# Substitutions at a Mixed Greasy and Charged Surface on a MoaD/ThiS Family Protein

The target is a MoaD/ThiS family protein from Thermodesulfobacteriota, and the binder is a 66-residue minibinder. The site poses a mixed chemical problem. Target residues M34, V48, V50, V75, Y78 and F79 offer greasy surface, while K41, R54 and R57 carry positive charge, E32 carries negative charge, and H76 can both pack and hydrogen-bond. A binder must cover the first group without leaving the others poorly matched.

Every structure and every binding outcome below was computed, not measured, and any of them could be wrong.

Target sequence: MNVQIMCREHQFPPGTKFRAVVELIRQRLAEEPMIKAIKAKTGQDHIVFVLNGRIIREPAYDQTELQEGDDIRWVHPYFGG

Starting design: QNFLDLDKLSEPQKRKFKRQLEAQIEWLRRQLAKIEGEDDEDAAFQKRYFRSIIKKHRKIIELLEG

Here is the predicted structure of the unmutated complex.
């Protein structure tokens, strides 16, 4: 089953939950300076995930199964202030 | 900016971050346009959240330009 992550195709086994995307993106962004800085200050990365134009958050990561053609985006952490 | 120390970024890192924020603002504006006519509780939440992200990204871009 194929989904789009930031306009790039990515393949997952059928039945895969959205959590797999979250883990992949967190792994790829682990070395980004601003992500590291926020995680060091707050204990978490605060990356915002968007599935098919809608914000997706806990606990939905484990409840949402990926579908063919899903459009997945991330945005830089939602900063305070 | 207490969460972020922008002064510790190199000039290439600042330019990359600015480009990422600008691209994300542009994409978020397109998402807002798609749901502009939707008025249910979920759509209202999405619009508020996206607008807040855009506002904060703009503030960071302004700091990067200064």
């Amino acid at each position: 089953m194929n989904v789009q992550i930031m306009c790039r195709e990515h393949q997952f086994p059928p039945g895969t939950k959205f959590r797999a995307v979250v883990e992949l993106i967190r792994q790829r962004l682990a070395e980004e300076p601003m992500i590291k800085a926020i995680k060091a200050k707050t204990g978490q990365d605060h990356i915002v995930f968007v599935l098919n134009g809608r914000i997706i958050r806990e606990p939905a990561y484990d409840q949402t199964e990926l579908q063919e053609g899903d459009d997945i985006r991330w945005v830089h952490p939602y900063f305070g202030g | 900016q207490n969460f972020l120390d922008l002064d510790k970024l190199s000039e290439p890192q600042k330019r990359k971050f600015k480009r990422q924020l600008e691209a994300q603002i542009e994409w978020l504006r397109r998402q807002l346009a798609k749901i502009e006519g939707e008025d249910d509780e979920d759509a209202a939440f999405q619009k508020r959240y996206f607008r807040s992200i855009i506002k904060k990204h703009r503030k960071i871009i302004e700091l990067l330009e200064g």

In the starting model, the binder's N-terminal loop and first helix covered M34, V75 and H76, while its second helix covered V48, I55, Y78 and F79. Each trial changed the best design so far, called the baseline.

## Trial 1: F3→M, K16→V and K56→L

The trial combined F3→M in the N-terminal loop, K16→V in helix 1 and K56→L in helix 2. Predicted target affinity was lower than the baseline's. Before the change, F3 packed on target G80, K16 formed a salt bridge with E32, and K56 packed on Y78 and F79 while hydrogen-bonding to the backbone of F79. The variant's modelled pose was too uncertain to read new contacts. Losing the positive charge opposite E32 may have contributed, though the three effects cannot be separated.

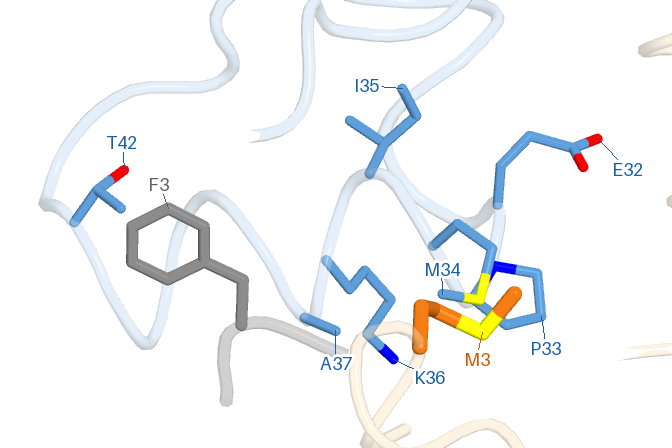
F3→M, with the old side chain in gray, the new one in orange and target residues including E32, P33 and M34 in blue, laid onto the earlier design's pose. Dashes in these pictures mark polar contacts in a single prediction; the text goes by what most predictions agree on, which may be fewer bonds.

## Trial 2: Y49→W, F50→I and K56→I

All three substitutions, Y49→W, F50→I and K56→I, fell in helix 2. Relative to the baseline, they made the binder a far poorer predicted binder of the target. Y49 had packed on V48, I55 and Y78, F50 on V50 and I55, and K56 on Y78 and F79. No reliable arrangement replaced these contacts in the model. Three changes of size and polarity in one helix may have been too many to absorb, but no single one can be blamed.

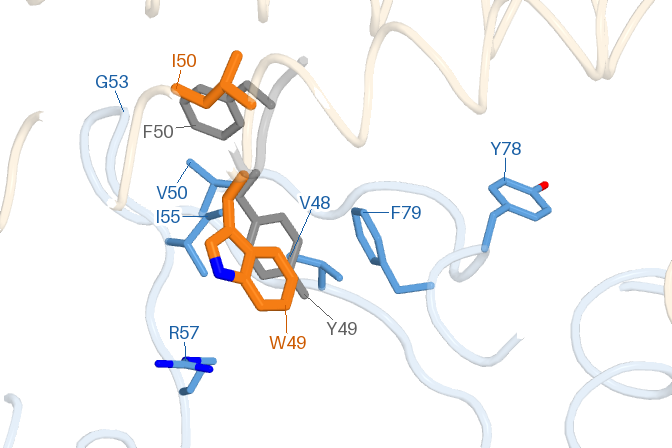
Y49→W and F50→I beside target residues V48, V50, I55 and Y78.

## Trial 3: A43→Y

A43→Y placed a large aromatic residue in helix 2. Model output pointed to impaired binding to the target. A43 had made only slight contact with R54, whereas Y43 packed against it, and Q46 gained a hydrogen bond to the backbone of G53. In exchange, binder E38 lost its salt bridge with R54 and Q20 lost its packing on H76. The new packing probably did not repay the lost charge pairing.

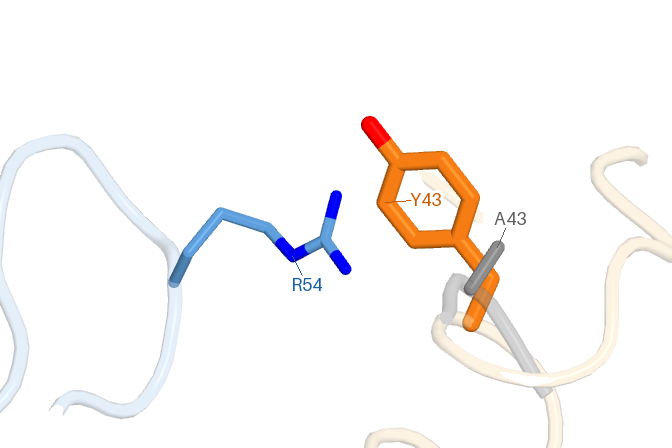
A43→Y beside target residue R54.

## Trial 4: Q46→E and Y49→R

This trial paired Q46→E with Y49→R, both in helix 2. Had they gone ahead, the baseline was predicted to remain the better binder. E46 kept the contacts of Q46: packing on R54 and I55, and a hydrogen bond to the backbone of I55. R49 packed only on I55, losing V48 and Y78. L21 gained packing on F79 and I60 on Y78. A likely cost was the added positive charge in a region that already holds R54 and R57.

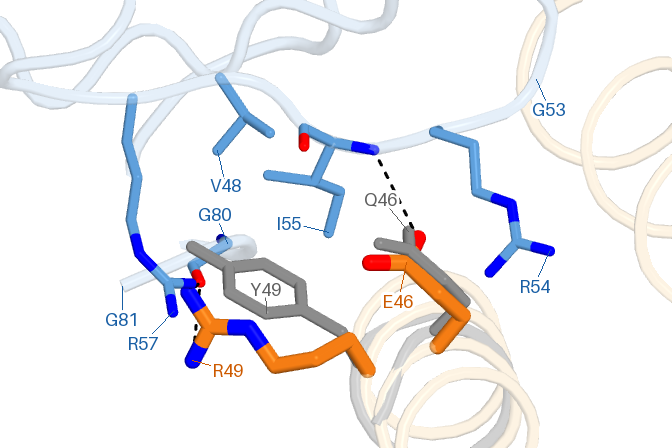
Q46→E and Y49→R beside target residues V48, R54, I55 and R57.

## Trial 5: L28→F

L28→F enlarged a greasy side chain in helix 1. Predicted affinity for the target was far lower than the baseline's. L28 had packed on V75, but the variant's pose was not dependable enough to show what F28 touched. Because this was the only change, the predicted loss belongs to it. The larger ring may simply not have fitted the space that leucine filled.

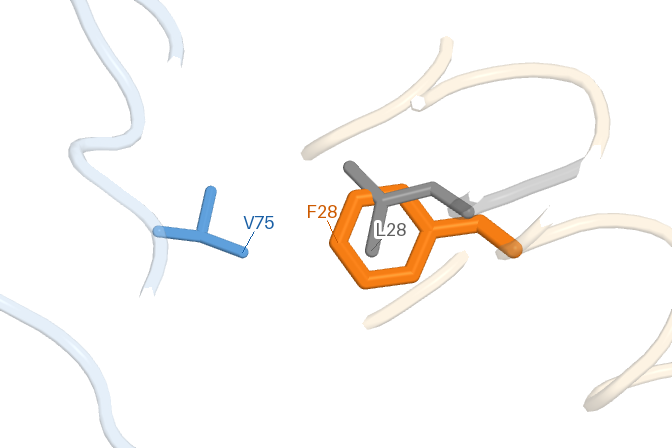
L28→F beside target residue V75.

## Trial 6: L4→E and Q24→E

L4→E lay in the N-terminal loop and Q24→E in helix 1. Together they made the binder a better predicted binder of the target than the baseline. L4 had packed on M34 and I38, and E4 held no lasting contact. Its neighbor D5, however, gained packing on M34 and A37 and a salt bridge with K41. E24 kept the packing on V75 and the hydrogen bond to the backbone of H76, and added packing on H76 and a hydrogen bond to its side chain, while Q20 lost its own hydrogen bond to H76. Extra negative charge near K41 and H76 plausibly helped, but the two substitutions were not separated. Both were carried into the new baseline.

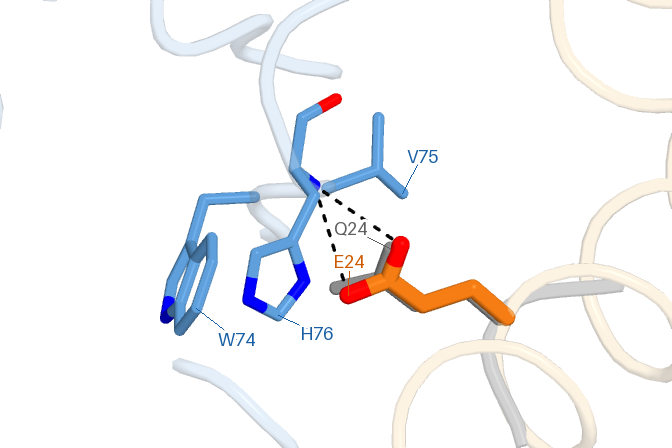
Q24→E beside target residues W74, V75 and H76.

## Trial 7: F17→T, E24→Q and W27→F

Three helix 1 positions changed: F17→T, E24→Q and W27→F. Model output indicated severely impaired binding to the target. F17 had packed on M34 and H76, and T17 held no stable contact. Q24 lost the hydrogen bond to the H76 side chain but kept its other contacts, and F27 still packed on V50 and R73, as W27 had. Binder residues D5 and L6 also lost packing on M34, and S52 lost Y78. Threonine's smaller, more polar side chain is a likely part of the problem.

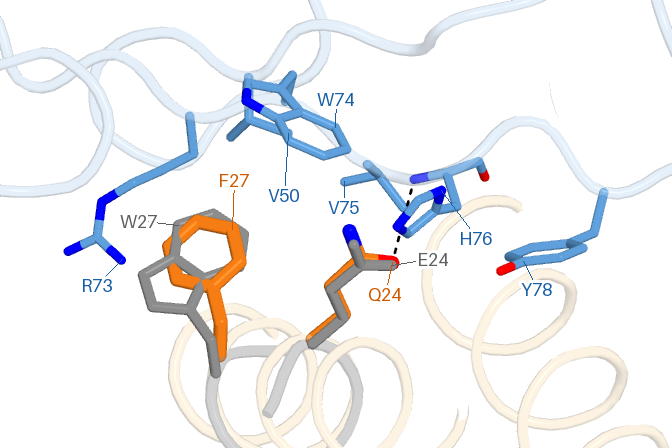
E24→Q and W27→F beside target residues V50, R73, V75 and H76.

## Trial 8: Y49→F and I53→V

Y49→F removed a hydroxyl group and I53→V trimmed a greasy side chain, both in helix 2. Had they gone ahead, the baseline was predicted to remain the better binder by a wide margin. F49 kept V48 and I55 but lost Y78, and V53 kept Y78 but lost V75. Elsewhere, Q46 lost its packing on R54 and S52 its packing on Y78. Both new side chains are smaller, which fits the thinner contact, although their shares of the loss are unknown.

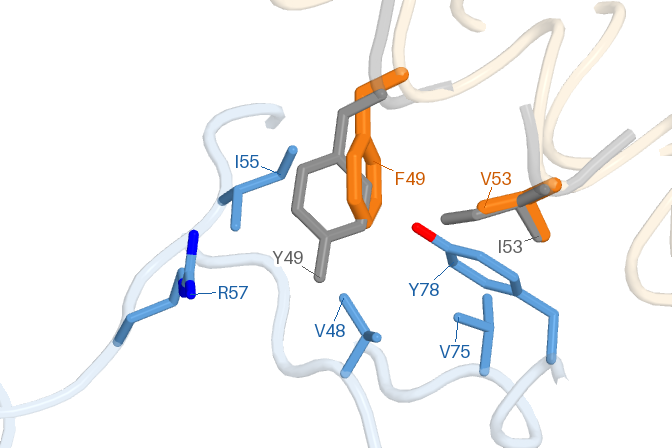
Y49→F and I53→V beside target residues V48, I55, V75 and Y78.

## Trial 9: F17→V and Q46→M

F17→V changed helix 1 and Q46→M changed helix 2. Predicted target affinity was far lower than the baseline's. F17 had packed on M34 and H76, while Q46 had packed on R54 and I55 and hydrogen-bonded to the backbone of I55. The model did not settle on a trustworthy pose for the variant. Valine covers less surface than phenylalanine, and methionine lacks glutamine's amide, so either loss could have mattered.

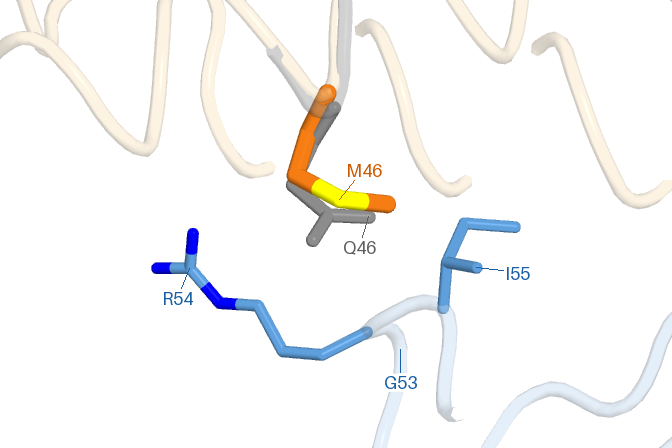
Q46→M beside target residues G53, R54 and I55, laid onto the earlier design's pose.

## Trial 10: Q13→L

Q13→L exchanged a polar side chain in helix 1 for a greasy one. Relative to the baseline, it made the binder a poorer predicted binder of the target. Q13 had only grazed P33, and L13 made no lasting contact at all. Nearby, D5 lost its packing on M34 and A37, and L6 lost M34. The leucine probably offered greasy surface where the target gave it nothing to cover.

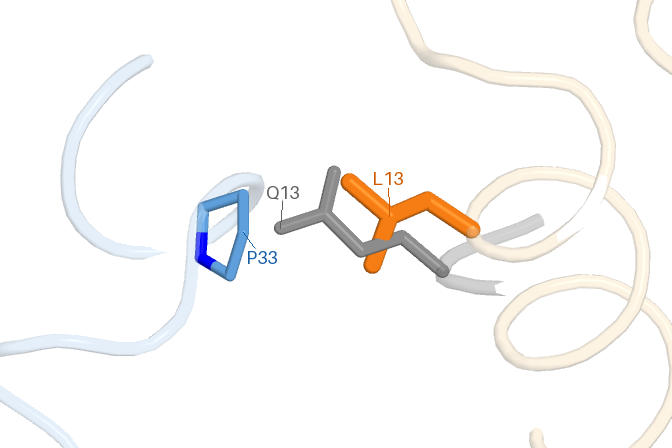
Q13→L beside target residue P33.

## Trial 11: F50→M

F50→M replaced an aromatic ring in helix 2 with a slimmer, flexible chain. Model output showed improved binding to the target. F50 had packed on I55 in this baseline, and M50 did the same, while I53 gained packing on V48. The flexible methionine may have let its neighbors settle more closely. As the only change, F50→M earned the predicted gain and joined the baseline.

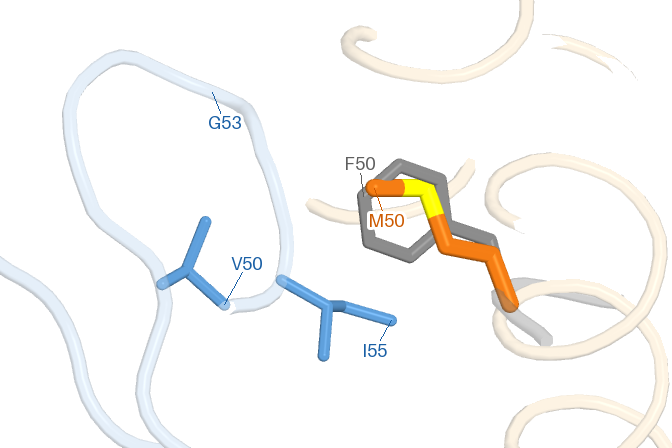
F50→M beside target residues V50, G53 and I55.

## Trial 12: E38→K, Y49→A and M50→F

E38→K reversed a charge in the loop between the helices, Y49→A removed most of a side chain, and M50→F restored the earlier phenylalanine. Had these gone ahead, the baseline was predicted to remain the better binder. K38 lost the salt bridge that E38 had made with R54, and A49 barely reached I55 where Y49 had packed on V48 and I55. F50 still packed on I55. N2 gained F79, but S52 lost Y78 and I53 lost V48. Placing like charges near each other at R54 was a probable cost, alongside the lost tyrosine.

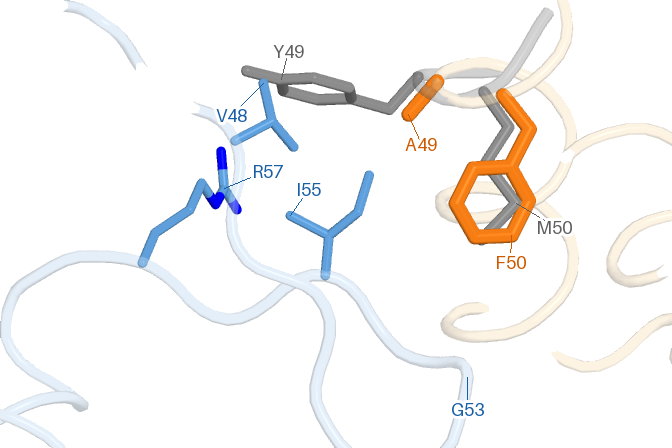
Y49→A and M50→F beside target residues V48, G53, I55 and R57.

## Trial 13: L9→F, W27→F and I53→L

The substitutions were L9→F in the N-terminal loop, W27→F in helix 1 and I53→L in helix 2. Predicted target affinity was higher than the baseline's. F9 kept L9's packing on P33 and M34, and F27 kept W27's on V50 and R73. L53 packed on Y78 where I53 had packed on V48, and Q31 gained G53. Against that, D5 lost A37 and its salt bridge with K41, and L6 lost M34. These contacts do not clearly explain the gain, nor show which substitution supplied it. All three entered the baseline.

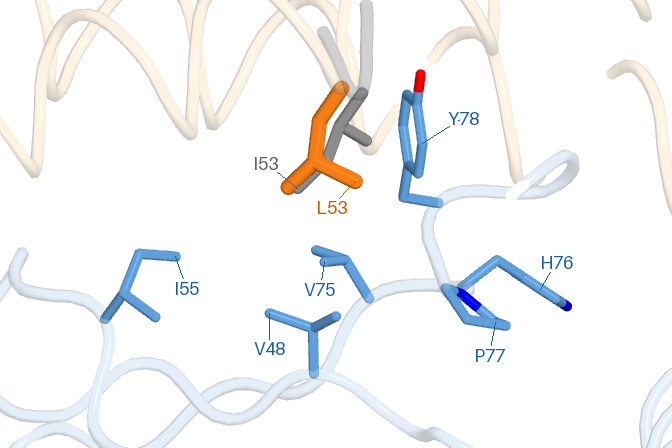
I53→L beside target residues V48, I55, V75 and Y78.

## Trial 14: F45→I and Q46→E

F45→I and Q46→E changed adjacent positions in helix 2. Relative to the baseline, they made the binder a far poorer predicted binder of the target. F45 had packed on R57, and Q46 on R54 and I55 with its hydrogen bond to the backbone of I55. The variant's contacts could not be read with confidence. Isoleucine lacks the aromatic ring that can pair favorably with arginine's charge, a possible but unisolated cause.

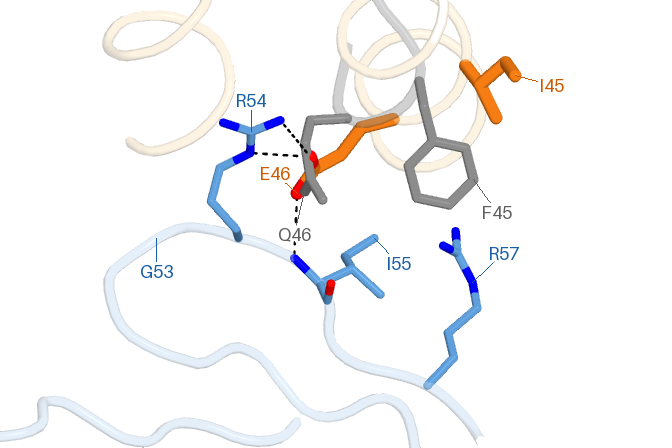
Q46→E and F45→I beside target residues R54, I55 and R57.

## Trial 15: E4→D, F9→I and K56→I

E4→D and F9→I altered the N-terminal loop, and K56→I altered helix 2. Model output indicated strongly impaired binding to the target. E4 had a salt bridge with K41 in this baseline, and D4 had no stable contact. I9 still packed on P33 and M34, and I56 added F79 to Y78. D5, L6 and S52 gained packing on A37, M34 and Y78 respectively. Aspartate keeps the charge but is shorter, so the lost salt bridge may have outweighed the gains.

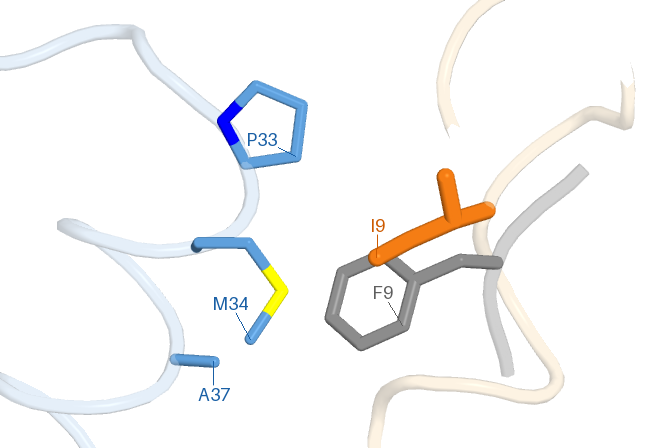
F9→I beside target residues P33, M34 and A37.

## Trial 16: M50→I

M50→I put a branched side chain in place of methionine in helix 2. Had it gone ahead, the baseline was predicted to remain the better binder. I50 kept the packing on I55, and S52 even gained Y78, so the contacts do not account for the result. Isoleucine's stiffer shape may have suited the position less well.

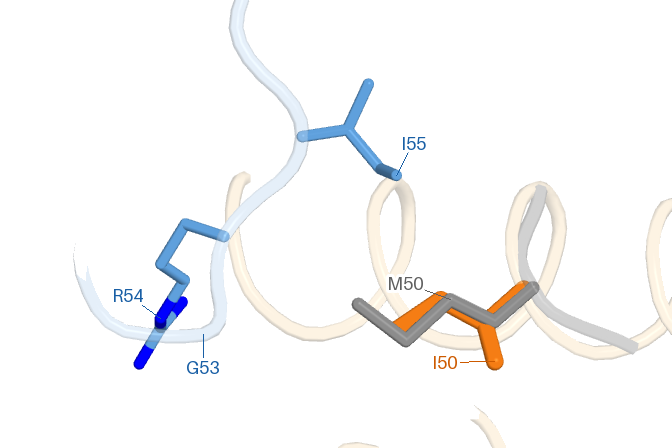
M50→I beside target residues G53, R54 and I55.

## Trial 17: Y49→I and H57→L

Y49→I and H57→L both made helix 2 greasier. Predicted target affinity was far lower than the baseline's. I49 kept I55 but lost V48, and L57 packed on V75 where H57 had packed on H76. The whole modelled pose shifted: F3 lost F79, while F17 and Q20 lost H76. Removing two polar aromatic side chains may have loosened the original fit.

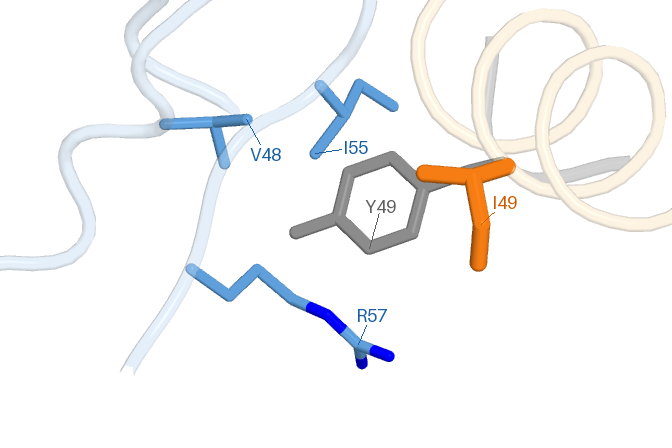
Y49→I beside target residues V48, I55 and R57.

## Trial 18: Q46→N

Q46→N shortened a side chain in helix 2 while keeping its amide. Relative to the baseline, it made the binder a roughly equivalent predicted binder of the target. N46 retained the packing on R54 and I55 and the hydrogen bond to the backbone of I55. The shared amide group probably explains the match. With no predicted gain, Q46 stayed.

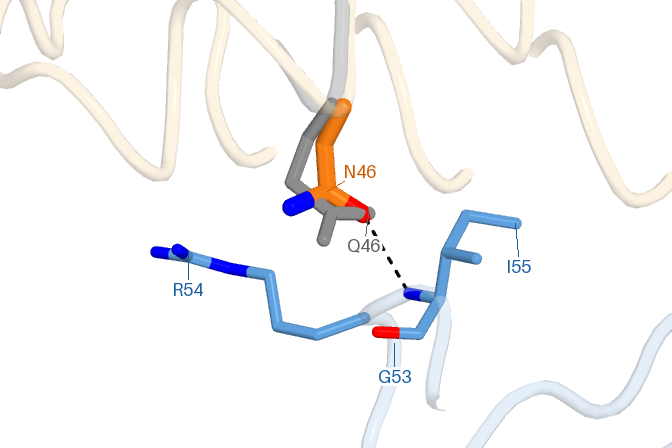
Q46→N beside target residues G53, R54 and I55.

## The best design

The best design overall was the baseline set in trial 13, carrying L4→E, L9→F, Q24→E, W27→F, F50→M and I53→L. It was predicted to bind far better than the starting design.

Final design: QNFEDLDKFSEPQKRKFKRQLEAEIEFLRRQLAKIEGEDDEDAAFQKRYMRSLIKKHRKIIELLEG

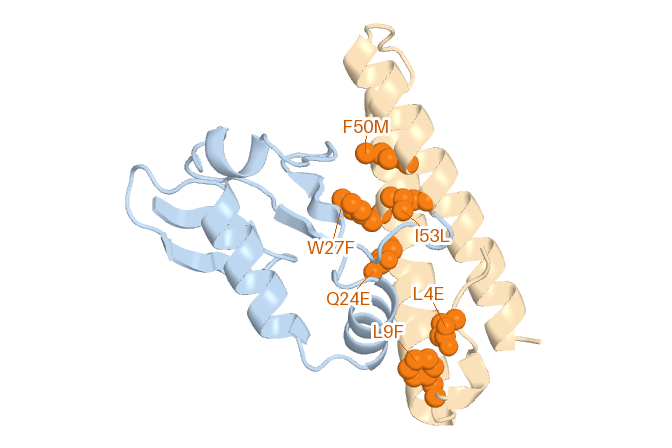
The whole final complex, with the target in pale blue, the binder in pale orange and the side chains that differ from the start as orange spheres.

## What this target wants from a binder

The predictions favor a broad aromatic and greasy surface framed by well-placed charge. Position 17 appears to want phenylalanine against M34 and H76, since threonine and valine both appeared in losing combinations. Position 49 appears to want tyrosine: tryptophan, arginine, phenylalanine, alanine and isoleucine all accompanied losses, though never alone. Leucine is favored at position 28, where phenylalanine failed by itself, and methionine at position 50, where it beat phenylalanine and isoleucine in single changes.

Acidic side chains are favored near the target's positive charges, with E4 facing K41 and E38 and D42 facing R54. E24 suits H76, although its benefit was never isolated. K16 offers the opposite charge to E32. At position 46, an amide reaching the backbone of I55 is favored, and glutamine and asparagine looked interchangeable.

The predictions advise against adding bulk at position 43, grease at position 13 or positive charge near R54. Replacing K56 with a greasy residue also accompanied losses each time, always alongside other changes. More contact alone is a poor guide, because several variants gained or kept contacts and were still predicted to bind less well.